# Designing a nanobody against a Bdellovibrio DUF3857 protein

The target is a DUF3857 domain-containing protein from an unclassified Bdellovibrio.

Target sequence: MKSLFAALLVSLAFLGSAHASEWTHVLTTTLMTTSPDYKDILIHERGTYSEIRLQVMGHARIDRFDTISHVLWGKQVFGLDGEYQPEDVRTATLDKATKIRWVRIYASSLPEGMPIPVRIWMR

Starting nanobody, numbered sequentially rather than by an antibody scheme: QVQLVESGGGLVQAGGSLRLSCAASGRTSSIYAMGWFRQAQGKEREFVATIFWSDGDTYYTNSVKGRFTISRDDATNTVYLQMNSLKPEDTAIYYCAAAAPFRRYSRRDFNLFAYWGQGTQVTVSS

Backbone model:
């Protein structure tokens, strides 16, 4: 009975703060057919993050997504690559919480001369 | 290709100040960040400070915050590290580094600091 009450109280506390790990909208930018075949996007929100959410507002193939730390150490993120339809959203979990200074997005199958908006959240 | 030359190292008493300089030459127009690293004897090289070229944003390792200031001079392609309130623990070889674009599609982990200076010794005596 004591462990059930403790578990219930802890569960009620977490239920009351079920949104404690809120997504931070860190960036809206655009993708275009440019050289080089990637875009570096600065993250002004200086935090430590363990999850990334990417929304692509048009037809595109995301070939690769990297995080780059404040010491310019880059890591490939898995789970955000693939074919996107307009407004598709994907979420990826990082191996560990990471200080992210910017992200690098490789994209293809972009419409010629048309910028495709993307939105990025992190937590 | 980019060449980096550090200067301004030397011997200084604890509590003193020193200013390091790093002059970049060669194909510098592609540089988007420069930084300082240091390596104490018997230790691994560690990050000290970075400055980003596009917006001038800076980042410091915790042990130097409030004491060290990184800055740049676009006219001379030079980055400085002003080191105040120096401690014996700051004794190290200080390296300048620069980041420039290169494509890395096949590697999962990579470092964007492509160019490094030879280092300058900083010694802080008690």
């Amino acid at each position: 009975m004591k462990s059930l009450f403790a578990a219930l109280l802890v569960s009620l506390a977490f239920l009351g703060s079920a949104h404690a790990s809120e997504w931070t909208h860190v960036l809206t930018t655009t993708l275009m057919t440019t050289s080089p075949d990637y875009k570096d996007i600065l993250i002004h929100e200086r935090g430590t993050y363990s999850e990334i959410r990417l929304q692509v507002m048009g037809h595109a193939r995301i070939d690769r997504f990297d995080t780059i730390s404040h010491v310019l150490w880059g890591k490939q993120v898995f789970g955000l690559d693939g074919e996107y339809q307009p407004e598709d959203v994907r979420t990826a979990t990082l191996d560990k919480a990471t200080k992210i200074r910017w992200v690098r997005i490789y994209a293809s199958s972009l419409p010629e001369g048309m910028p495709i908006p993307v939105r990025i959240w992190m937590r | 290709q980019v060449q980096l030359v550090e200067s301004g190292g030397g011997l200084v008493q604890a509590g003193g100040s020193l200013r390091l300089s790093c002059a970049a030459s060669g194909r510098t127009s592609s540089i988007y960040a420069m930084g300082w690293f240091r390596q104490a004897q018997g230790k691994e090289r560690e990050f000290v400070a970075t400055i980003f070229w596009s917006d001038g944003d800076t980042y410091y390792t915790n042990s130097v915050k409030g004491r060290f200031t990184i800055s740049r001079d676009d006219a001379t392609n030079t980055v400085y590290l002003q080191m105040n309130s120096l401690k014996p623990e700051d004794t190290a070889i200080y390296y300048c580094a620069a980041a420039a674009p290169f494509r890395r599609y096949s590697r999962r982990d990579f470092n964007l600091f492509a160019y490094w200076g030879q280092g300058t010794q900083v010694t802080v005596s008690s």

Every structure and outcome here reflects a computer model's assessment of the interface, and none comes from an experiment.

## The CDR3 and CDR2 loops

Problem: What does the substitution R108N in the binder's CDR3 do?

Solution: It ranks level with the parent, the best design so far, and is not kept. The arginine shares a backbone hydrogen bond with target Q76 and rests against target F78. The asparagine cannot be placed reliably, so the contacts leave the tie unexplained.

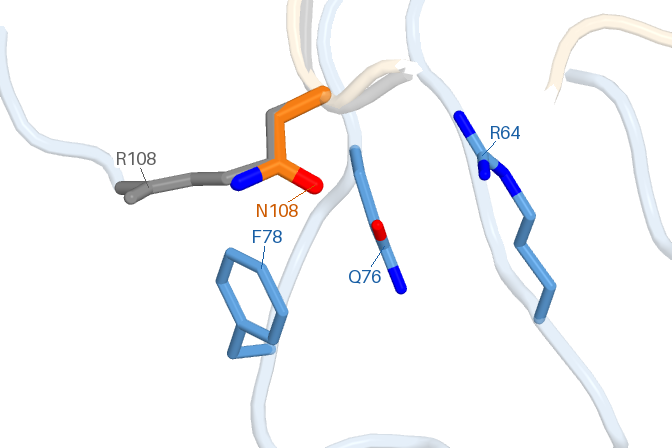
R108N near target R64, Q76 and F78, with the old side chain gray, the new one orange and target residues blue. Here and below, any dashes link polar atoms that lie close in one sampled model; only those that persist from model to model count as bonds in the text.

Problem: How does R103Q/R104S, also in CDR3, compare?

Solution: The predicted effect is neutral, and the parent stays. Binder position 103 only grazes target Y38 either way. Binder 104 loses its backbone hydrogen bond to target Y106, while binder F102 gains one to target Y38, which may compensate.

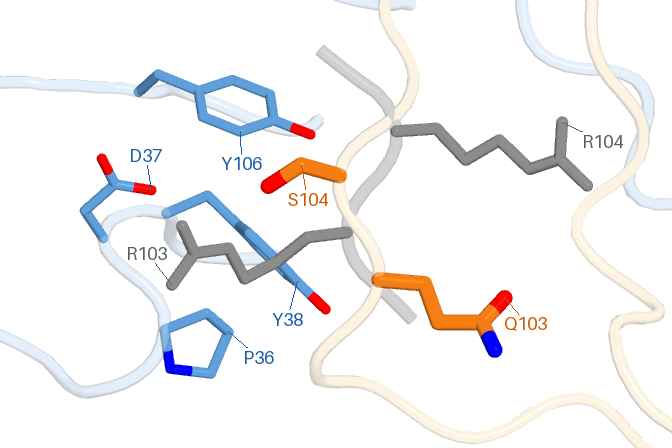
R103Q/R104S with target P36, D37, Y38 and Y106.

Problem: What follows from D57R/R108K, which spans CDR2 and CDR3?

Solution: This design ranks better and becomes the parent. Binder D57 forms salt bridges with target R46 and R101. Arginine gives these up and still packs against R101, despite their like charges. Binder K108 preserves the contacts with target Q76 and F78, and binder F102 gains a backbone hydrogen bond to target Y38. The contacts do not readily explain the gain, and neither substitution can be credited alone.

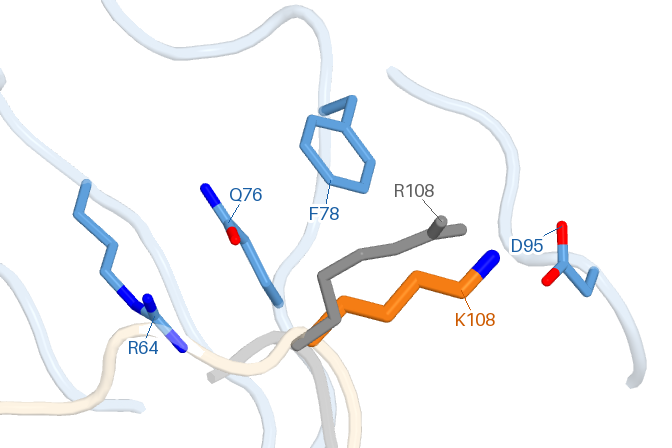
R108K with target R64, Q76, F78 and D95.

## Aromatic side chains and their neighbors

Problem: Y32F/F110Y removes a hydroxyl in CDR1 and adds one in CDR3. How does it fare?

Solution: It is a better predicted binder, and both substitutions carry forward. Binder F32 packs against target L72, which the tyrosine only brushed. Binder Y110 stays against target D66 and G74, keeps the backbone bond with G74, and trades packing on target K75 for a hydrogen bond to D66. Binder S106 also gains a backbone hydrogen bond to target R64. A hydroxyl suits a carboxylate and a plain ring suits leucine, so either substitution could contribute.

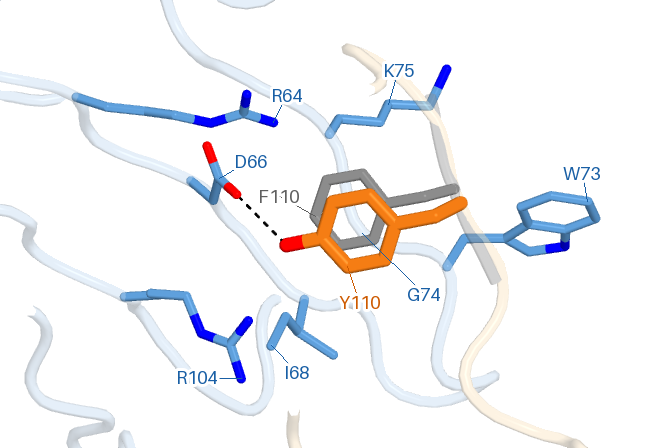
F110Y with target R64, D66, I68, W73, G74, K75 and R104.

Problem: What happens with S106N in CDR3?

Solution: The ranking is essentially unchanged, so serine stays. The backbone hydrogen bond to target R64 fades to a slight touch, suggesting that this bond is dispensable here.

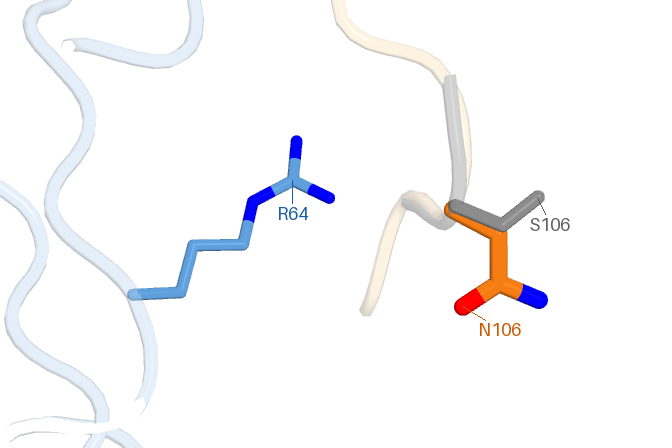
S106N beside target R64.

Problem: Where does the CDR3 pair F102I/R107Y rank?

Solution: It ranks worse and is dropped. Binder 102 has only glancing contact with target Y38 and R104 either way, and isoleucine no longer reaches target D40. Binder 107 keeps its backbone hydrogen bond to target R64, while binder S106 loses its own. These small shifts do not clearly account for the decline.

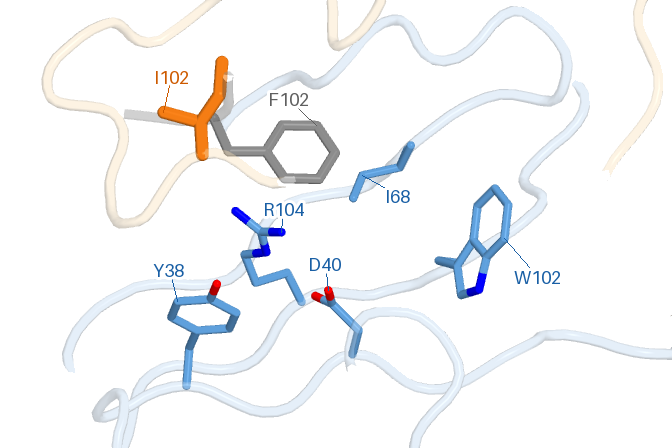
F102I with target Y38, D40, I68, W102 and R104.

Problem: What does a larger ring do in CDR2, with Y59W?

Solution: The predicted effect is negative, so tyrosine remains. Binder Y59 lies against target H70 and R101. Tryptophan keeps H70 but exchanges R101 for target R46, and the smaller ring probably fits this surface more closely.

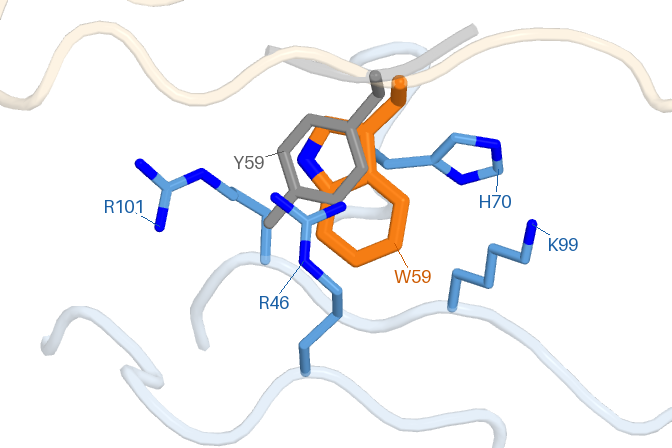
Y59W with target R46, H70, K99 and R101.

## Around the target's L72 to K75 strand

Problem: This step makes Y110M in CDR3. What is the result?

Solution: It ranks far worse and is discarded. Binder Y110 hydrogen-bonds to target D66, packs on D66 and G74, and pairs with the G74 backbone, whereas methionine has no dependable modelled position. Phenylalanine also sat here, which suggests that the site needs a flat ring.

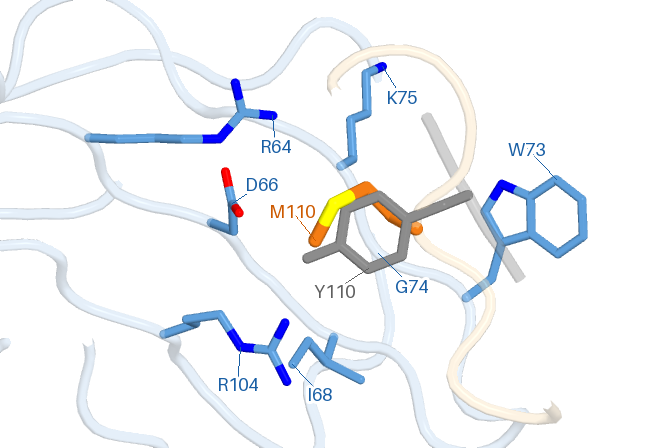
Y110M with target R64, D66, I68, W73, G74, K75 and R104.

Problem: How does N111T/F113E, at the end of CDR3, perform?

Solution: It is a far poorer predicted binder, and the parent stands. Binder N111 rests on target W73 and binder F113 on target L72, but neither replacement can be located with confidence. A carboxylate is a poor partner for leucine, though the threonine could also be responsible.

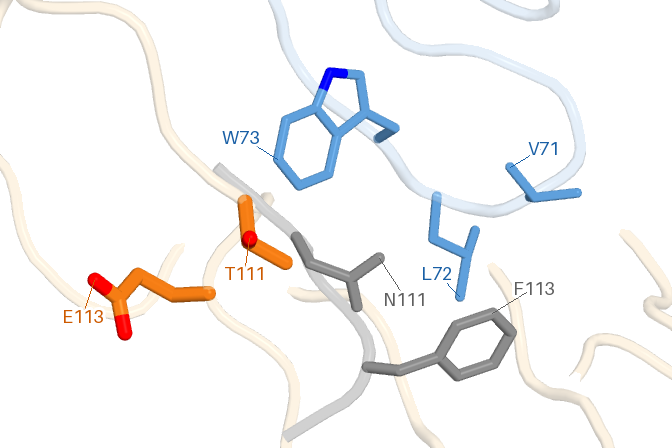
N111T/F113E with target V71, L72 and W73.

Problem: What comes of F52N in CDR2?

Solution: The design ranks worse and is set aside. Binder F52 covers target L72 and R101, while asparagine merely skims target L42 and W102. The small polar side chain probably leaves this surface underfilled.

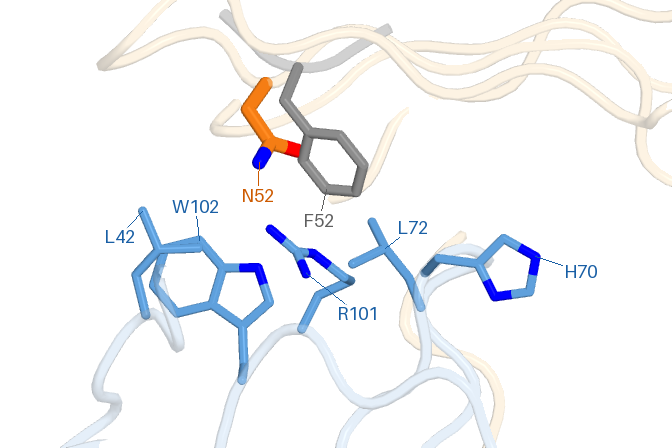
F52N with target L42, H70, L72, R101 and W102.

Problem: D109E lengthens a CDR3 side chain by one carbon. Does that matter?

Solution: The predicted effect is large and positive, giving a new parent. Binder E109 keeps the salt bridge with target K75 and adds packing against K75 and target W73. The extra methylene probably lets it lie along the strand while still pairing its charge. Elsewhere, binder F52 reaches target H70, binder R104 gains a backbone hydrogen bond to target Y38, and binder Y105 loses one to target R64.

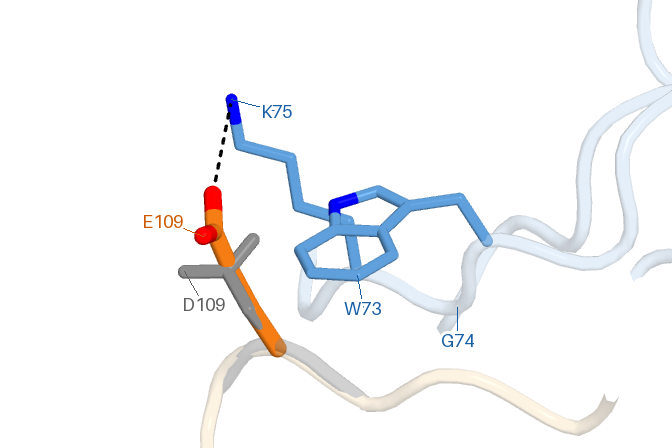
D109E with target W73, G74 and K75.

## The face around target W102 and R104

Problem: How does F52W/R57H in CDR2 compare with the parent?

Solution: It ranks far worse and is not kept. Binder W52 retains target L72, R101 and W102 but swaps H70 for L42. Binder H57 packs on and hydrogen-bonds to target R46, giving up the arginine's bond to the target H44 backbone and its packing on H44 and R101. Binder T50, Y59 and F102 also lose contacts, although F102 gains a backbone bond to target Y38. Relieving the like-charge pairing evidently does not offset these changes, whose separate costs are unknown.

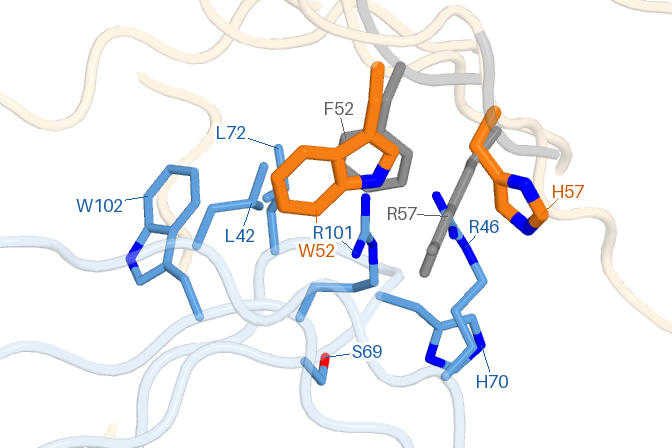
F52W/R57H with target L42, R46, S69, H70, L72, R101 and W102.

Problem: What is the effect of R103P/S106E in CDR3?

Solution: The predicted effect is strongly negative, so the parent stays. Binder 103 loses its backbone hydrogen bond to target R104, and binder 106 loses its bond to target R64. Binder F102 gains a backbone bond to target R104 but leaves target D40 and I68. Proline may distort the loop, since S106N shed the R64 bond harmlessly, but the glutamate's role is not isolated.

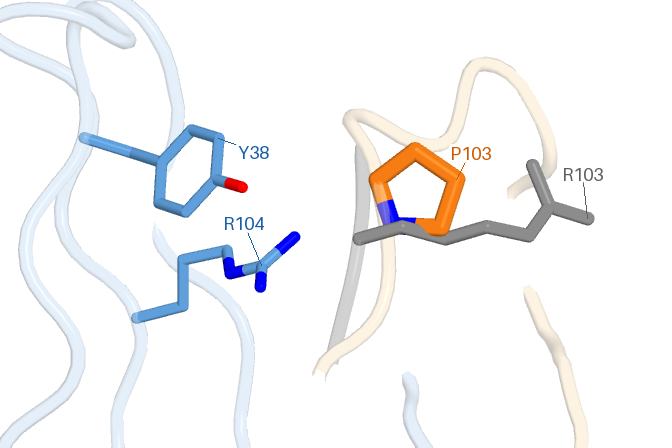
R103P with target Y38 and R104.

Problem: How does L112M, exchanging one nonpolar CDR3 residue for another, fare?

Solution: The result is a much poorer predicted binder, and leucine remains. Both side chains pack on target I68 and L72 and keep the backbone bond with L72, so their own contacts do not explain the drop. However, binder F52 loses target W102 and binder F102 loses target I68. Leucine's branched shape may support the surrounding packing.

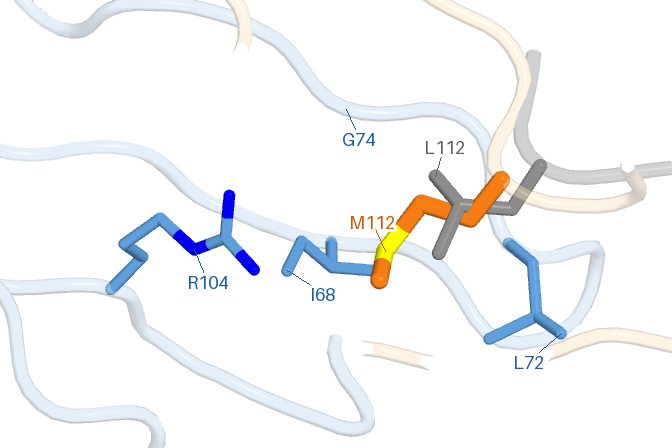
L112M with target I68, L72, G74 and R104.

Problem: What does F102K/R103I do in CDR3?

Solution: It ranks far worse and is dropped. Binder F102 packs against target D40, I68 and W102, whereas lysine offers only a backbone hydrogen bond to target R104. Binder I103 loses the arginine's bond to that same residue. Despite some new contacts from binder Y105 and L112, binder F47, T50 and F52 all lose their hold on target H70. Removing the ring may unsettle the whole pose, though the isoleucine could contribute.

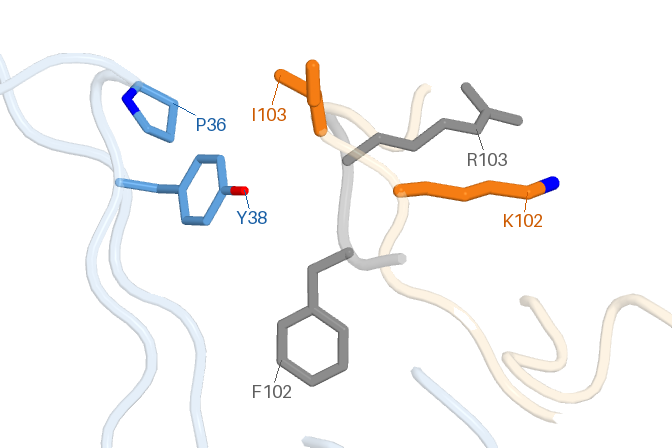
F102K/R103I near target P36 and Y38, with the old binder laid onto the new pose.

## What this target wants

The best design carries Y32F/D57R/R108K/D109E/F110Y. It ranks far better than the start and has a confidently predicted interface.

Final sequence: QVQLVESGGGLVQAGGSLRLSCAASGRTSSIFAMGWFRQAQGKEREFVATIFWSDGRTYYTNSVKGRFTISRDDATNTVYLQMNSLKPEDTAIYYCAAAAPFRRYSRKEYNLFAYWGQGTQVTVSS

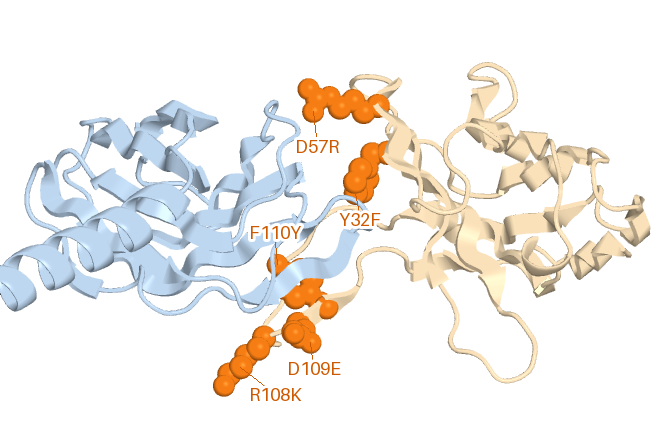
The whole final complex, with the target pale blue, the binder pale orange and side chains that differ from the start as orange spheres.

The predictions favor a CDR3 that runs along the target's L72 to Q76 strand, pairing backbones through binder positions 108, 110 and 112. They prefer glutamate at 109 for target W73 and K75, an aromatic ring at 110 with tyrosine able to bond to target D66, and leucine at 112 for target I68 and L72.

They also favor aromatic cover over target I68, H70, L72 and W102, supplied by binder F52 and Y59 and, on evidence from paired substitutions only, F32, F102 and F113. Binder R57 is accommodated beside target R46 and R101, so charge alone is an unreliable guide there. Binder 106 tolerates asparagine.

The modelled results argue against methionine at binder 110 or 112, asparagine at 52 and tryptophan at 59. They also disfavor the tested pairs that enlarge F52 or remove the ring at 102 or 113, and the pair that puts proline at 103.